# Fitting a helical minibinder to a virion structural protein

The site on this virion structural protein poses a mixed chemical problem. Its strands and loops present greasy side chains alongside charged groups and exposed backbone, so a binder has to cover hydrocarbon without stranding polar atoms. The binder here is a helical miniprotein of 92 residues. All structures are computed, and every verdict on binding comes from a prediction of the interface, with nothing measured.

Target: MATNFKNALGTCGTAQAVAYTAPAGRGTVITSATFCNITDNSTPNVSVSVTSGGVTKHVLFKAMVPANGTLTLKPEAQIVLKPGDTLNVQASAAAAIDYVISATEL

Starting binder: SLEIDLSGIKSEEALEELIRRVREAFAELGSLEEKRELAERILKSLAENKKGPAGYYFRFQQEYFPQNSNKFSSSELEQFAENAIESALEFQ

The binder's third helix lays aromatic rings against the target's L60, L71 and L73. Its fourth helix runs past the target's T43, M64, K62, F61 and H58. Each design is made from, and compared with, the best one so far, called the incumbent.

## Design 1

The changes are F to T at position 60, E to M at 76, F to Y at 80 and S to K at 87. The binder is predicted to bind far more weakly. The original residues reach the target's L60, L71, T43, M64 and F61, spanning much of the site. No reliable pose emerges for the variant, and no single change can be blamed.

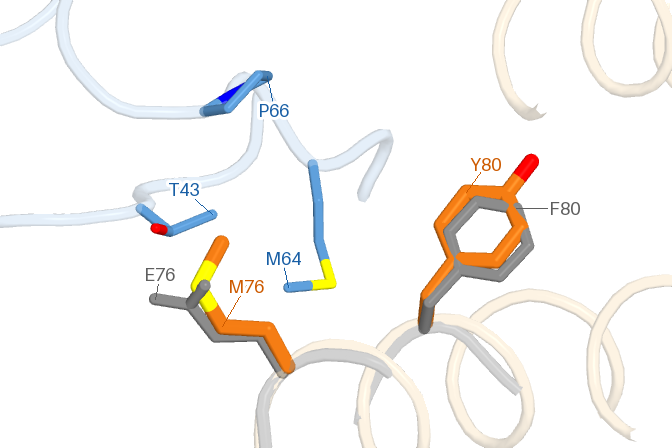
E to M at 76 and F to Y at 80, overlaid on the earlier pose near target T43, M64 and P66, with old side chains gray, new ones orange and target residues blue. Throughout, dashed lines are the polar contacts of just the one model drawn; a bond that most other predictions lack is treated as absent in the text.

## Design 2

Changing F to G at position 60 is predicted to impair binding severely. In the incumbent, this third-helix ring rests on the target's L60, L71 and T72. Glycine leaves no side chain to cover them and favors helices poorly, either of which could explain why the model cannot settle on a complex.

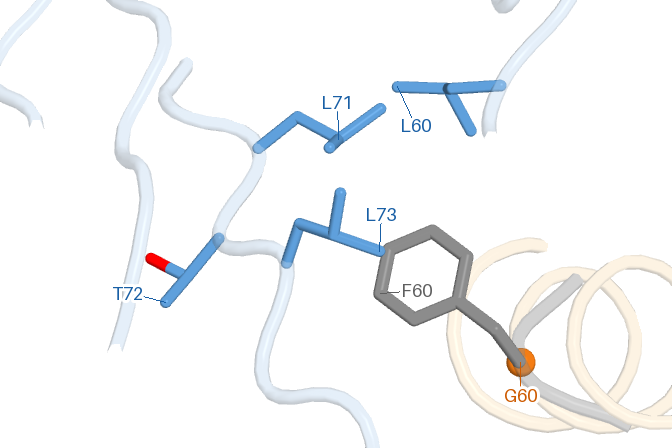
F to G at 60, beside target L60, L71 and T72.

## Design 3

With E to F at position 90, the modelled interaction gets weaker. The glutamate, late in the fourth helix, hydrogen bonds to the target's H58 and lies against its F61. A rigid ring may be too bulky here, though the variant's placement is too uncertain to tell.

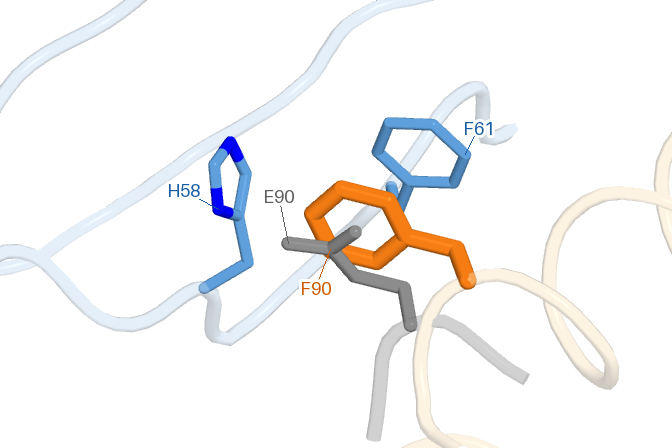
E to F at 90, near target H58 and F61.

## Design 4

This design combines E to I at position 76, N to L at 83, E to D at 90 and F to Q at 91. It is predicted to bind much worse. Isoleucine and leucine cannot reproduce the side-chain hydrogen bonds to the target's T43 and K62 backbone, while the other changes alter the residues facing its H58. With no trustworthy pose, these effects remain entangled.

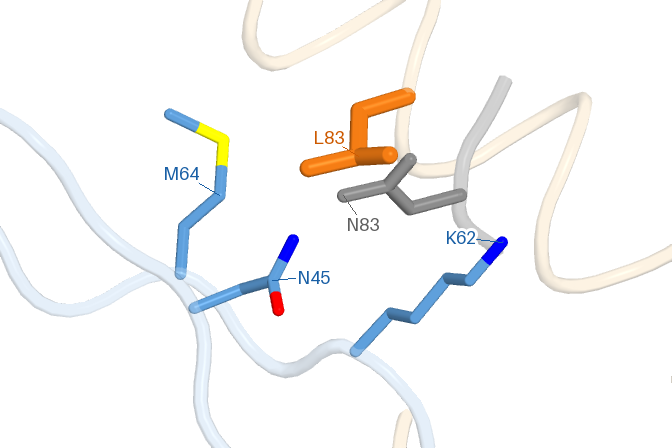
N to L at 83, among target N45, K62 and M64.

## Design 5

Y to W at position 57 leaves predicted binding about the same. Tryptophan still leans on the target's L60, but the tyrosine's hydrogen bond to the target's F61 backbone disappears. Either that bond contributes little or the larger ring compensates. The incumbent keeps its tyrosine.

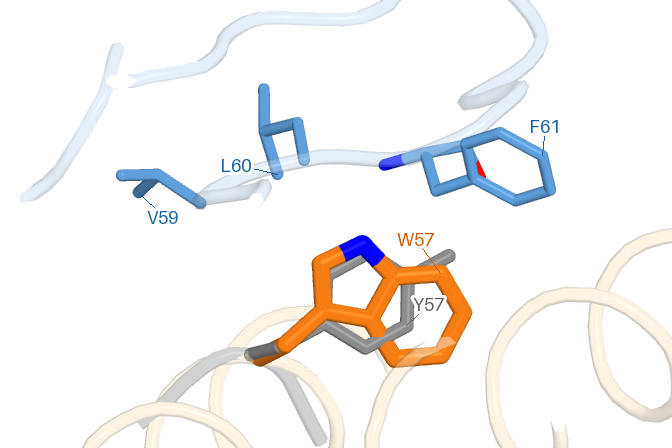
Y to W at 57, next to target V59, L60 and F61.

## Design 6

Here the changes are F to T at position 60, E to L at 76, E to I at 86 and F to Y at 91. The modelled interaction gets far weaker, and the docking becomes uncertain. The set removes the ring over the target's L60 and L71, the hydrogen bond to its T43 and the salt bridge to its K62. Any of these losses could contribute.

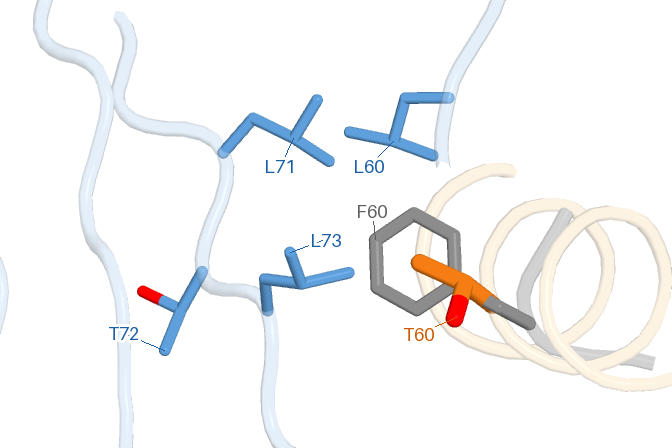
F to T at 60, facing target L60, L71 and T72.

## Design 7

F to W at position 60, Q to G at 61, F to L at 80 and E to R at 86 are together predicted to impair binding. The binder's Q61 only grazes the target's A63, whereas the other positions serve the patch around its L60, its M64 and its K62. The model offers no dependable arrangement, so whether tryptophan alone would fit at 60 stays open.

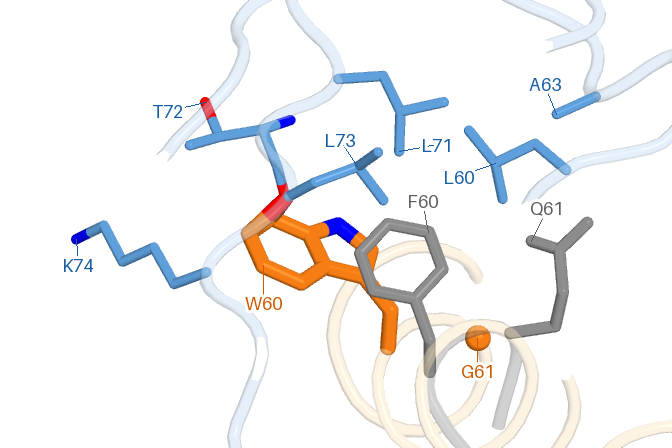
F to W at 60 and Q to G at 61, near target L60, A63 and L71.

## Design 8

After changing F to H at position 91, the binder is predicted to bind about as well as before. Phenylalanine, near the chain's end, covers the target's H58 and V59. Histidine instead hydrogen bonds to the H58 backbone, while the binder's S87 loses its bond to the target's F61 backbone. The gains and losses appear to balance, and the change is not kept.

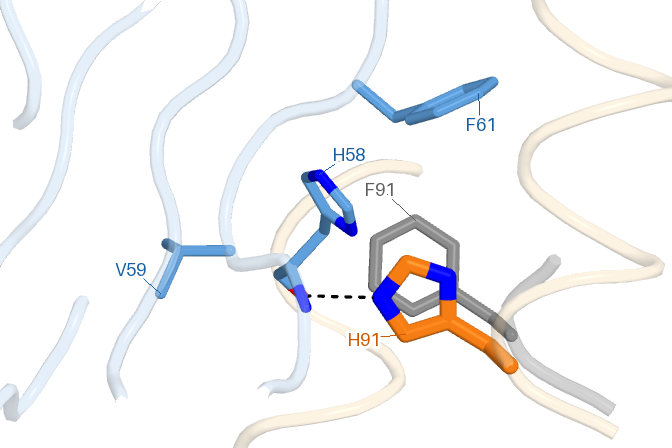
F to H at 91, alongside target H58, V59 and F61.

## Design 9

The changes are Y to H at position 64, F to I at 72, N to L at 83 and E to R at 90. The result is predicted to bind far more weakly. Smaller side chains replace the rings against the target's L71 and P66, the amide bonded to its K62 backbone goes, and the charge beside its H58 reverses. Lacking a credible pose, the model cannot say which matters most.

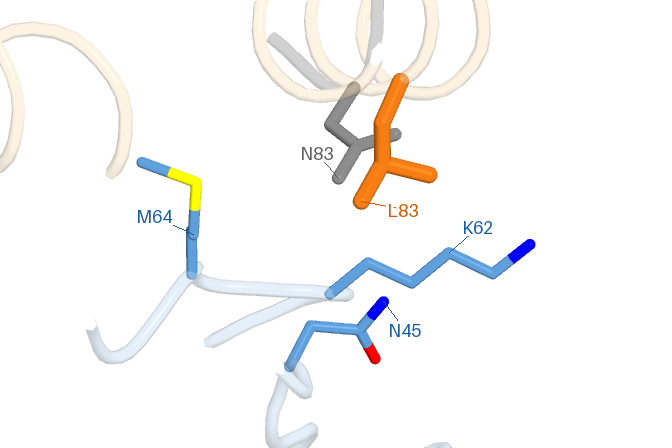
N to L at 83, with target N45, K62 and M64.

## Design 10

E to R at position 76 is predicted to impair binding greatly. The glutamate, early in the fourth helix, hydrogen bonds to the target's T43 and nestles against T43 and M64. Arginine is longer, positive and a donor where there was an acceptor. It probably suits this spot poorly, although no firm pose confirms that.

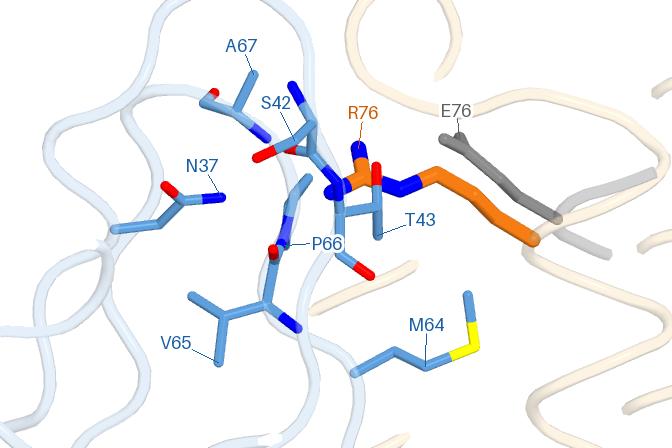
E to R at 76, overlaid on the earlier pose near target T43, M64 and P66.

## Design 11

With F to M at position 72, the modelled interaction gets much weaker. From the loop between the third and fourth helices, phenylalanine presses on the target's T43 and P66. Methionine is also hydrophobic, yet the complex becomes ill-defined. This suggests that a flat, rigid face matters, in keeping with proline's liking for aromatic rings.

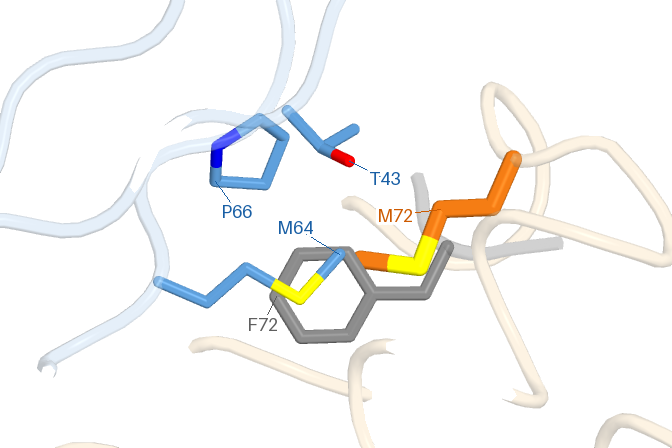
F to M at 72, by target T43, M64 and P66.

## Design 12

Changing N to W at position 68 makes no appreciable difference to predicted binding. Asparagine, late in the third helix, hardly reaches the target's P66, while tryptophan spreads over P66, T70 and L71. However, the binder's Y64 loses its hydrogen bond to the target's M64 backbone. The extra coverage brings no net benefit, so asparagine stays.

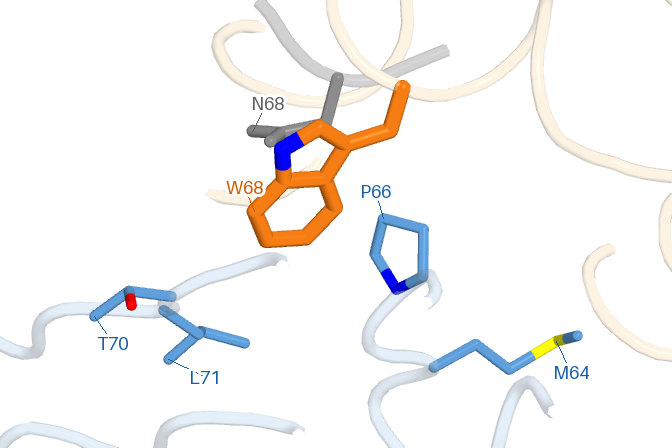
N to W at 68, near target P66, T70 and L71.

## Design 13

The binder with E to R at position 86 is predicted to bind worse. The glutamate forms a salt bridge from the fourth helix to the target's K62. Arginine would turn that attraction into repulsion, a plausible cause even though the new pose is unresolved.

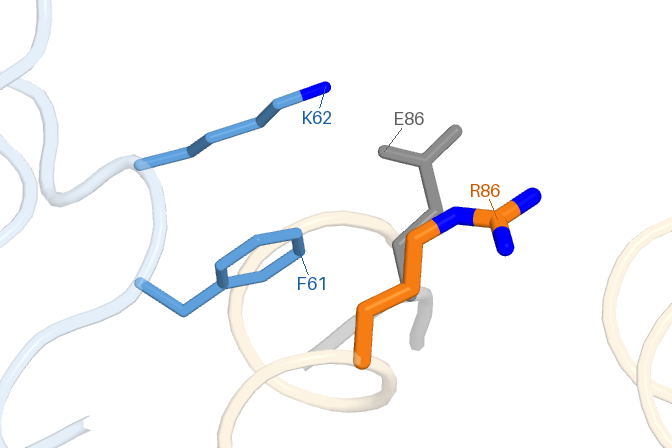
E to R at 86, beside target F61 and K62.

## Design 14

Q to F at position 79 is predicted to impair binding sharply. Glutamine lies along the target's M64, which might seem a good partner for a ring. The model nevertheless finds no convincing complex. Crowding is possible, since the binder's F80 already meets that methionine, but the contacts do not settle it.

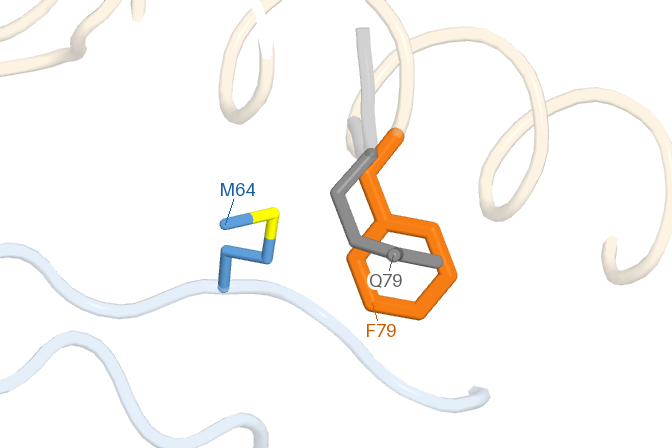
Q to F at 79, next to target M64.

## Design 15

With E to D at position 76, the binder is predicted to bind far more tightly. Aspartate keeps the hydrogen bond to the target's T43 and the packing against T43 and M64, so the contacts alone do not explain the gain. A shorter acid may hold the same bond with less flexibility to surrender. This becomes the incumbent.

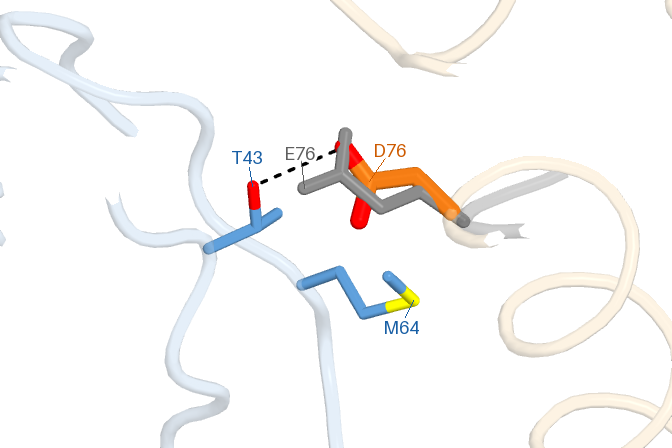
E to D at 76, with target T43 and M64.

## Design 16

Changing S to G at position 87 is predicted to improve binding greatly. Serine's hydrogen bond to the target's F61 backbone is gone, and glycine only brushes that residue. Meanwhile the binder's Y57 gains packing against the target's F61. Removing the side chain may let the surfaces settle closer together. Glycine is carried forward with D76.

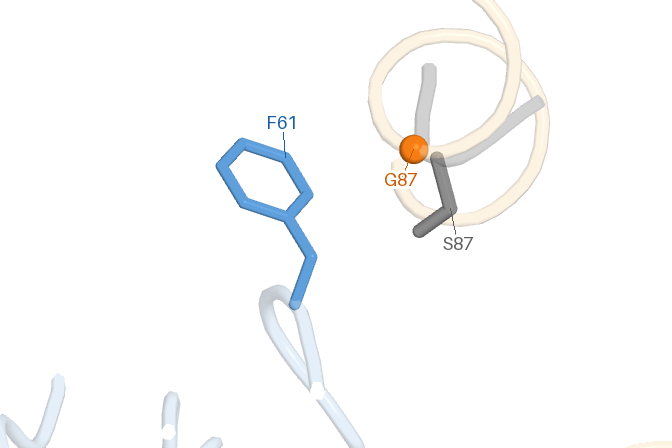
S to G at 87, facing target F61.

## Design 17

This design makes L to V at position 15, R to E at 41, Y to F at 64 and E to V at 90. The modelled interaction gets stronger. Positions 15 and 41, in the first two helices, make no lasting target contact. The binder's F64 gives up the bond to the target's M64 backbone but touches its P66 as well as L71. V90 loses the bond to the target's H58 while still packing against H58 and F61, and the binder's F91 now reaches F61 too.

Nonpolar fit may outweigh the lost bonds, but no change earns individual credit. All four enter the incumbent.

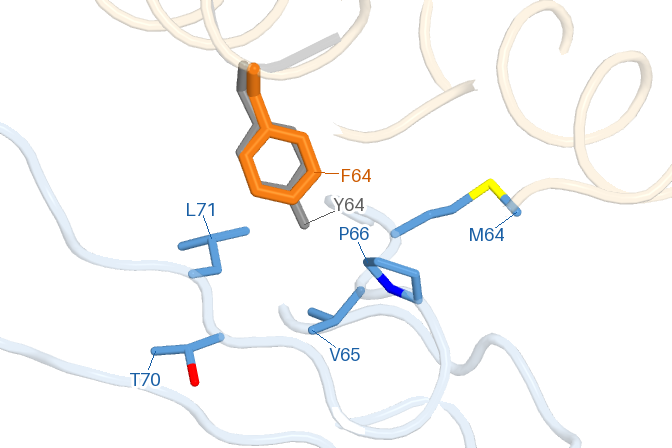
Y to F at 64, near target M64, P66 and L71.

## Design 18

F to M at position 80 yields a binder predicted to bind much more weakly. Methionine still touches the target's M64, as the ring did. The losses appear at the target's K74, where the binder's Y56 drops a backbone hydrogen bond and its F60 loses packing. The ring at 80 may therefore help seat the whole binder, and it stays.

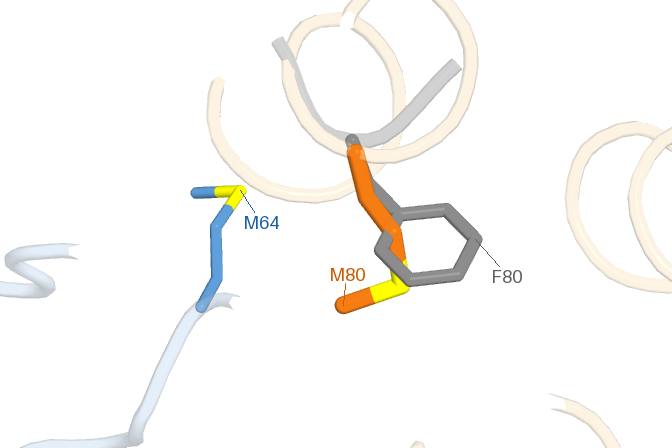
F to M at 80, against target M64.

## Design 19

The changes are Y to W at position 57, F to L at 60, K to R at 71 and E to R at 86. The binder is predicted to bind worse. W57 and R71 preserve their predecessors' contacts, but leucine at 60 no longer reaches the target's L60 or T72, and R86 forfeits the salt bridge to its K62. A new salt bridge from the binder's R59 to the target's E76, and new packing of binder F91 on target L60, do not make up the difference. The charge reversal is a likely contributor, given design 13.

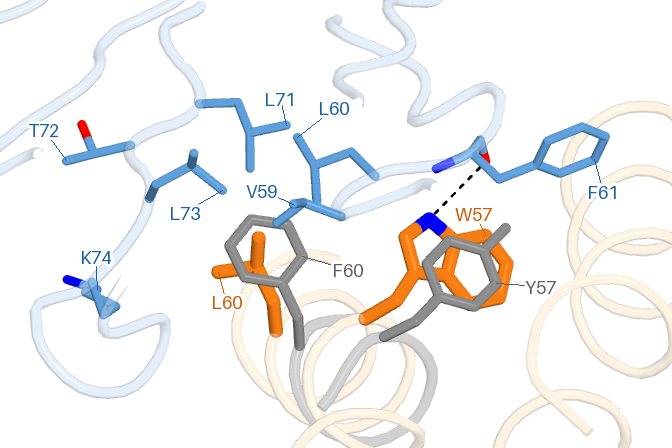
F to L at 60 and Y to W at 57, among target L60, F61, L71 and T72.

## What the target wants

Design 17 is the best overall, with a confidently modelled interface, and is predicted to bind far more tightly than the start. It carries V15, E41, F64, D76, G87 and V90.

Final binder: SLEIDLSGIKSEEAVEELIRRVREAFAELGSLEEKRELAEEILKSLAENKKGPAGYYFRFQQEFFPQNSNKFSSSDLEQFAENAIEGALVFQ

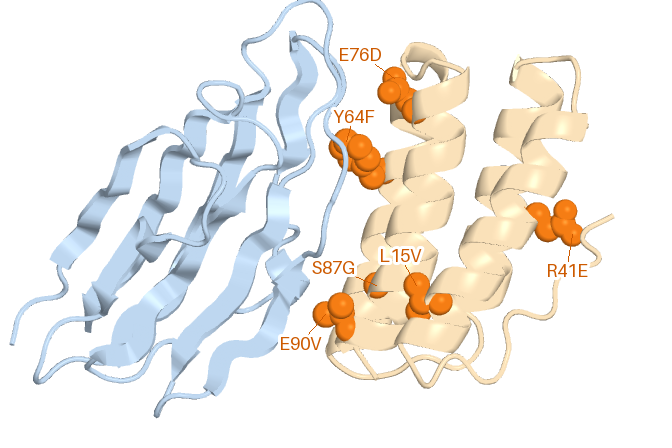
The final complex, with the target pale blue, the binder pale orange and side chains that differ from the start as orange spheres.

The predictions favor aromatic coverage from the binder's third helix and the following loop: F60 over the target's L60 and L71, and F72 against its T43 and P66. Binder Y56, Y57 and F64 extend that surface, and position 57 also tolerates tryptophan.

On the fourth helix, they favor a short acid at 76 for the target's T43, glutamine at 79 and phenylalanine at 80 for its M64, and an acid at 86 for its K62. Binder N83 bonds to the K62 backbone, though it is never changed alone. Beside the target's F61, glycine is preferred to serine at 87 and valine is accommodated at 90, while 91 accepts phenylalanine or histidine.

The changes to avoid, by these predictions, are stripping the ring from 60, swapping the rings at 72 or 80 for methionine, putting arginine at 76 or 86, and placing phenylalanine at 79 or 90. Side-chain size and shape appear to matter more here than keeping every hydrogen bond.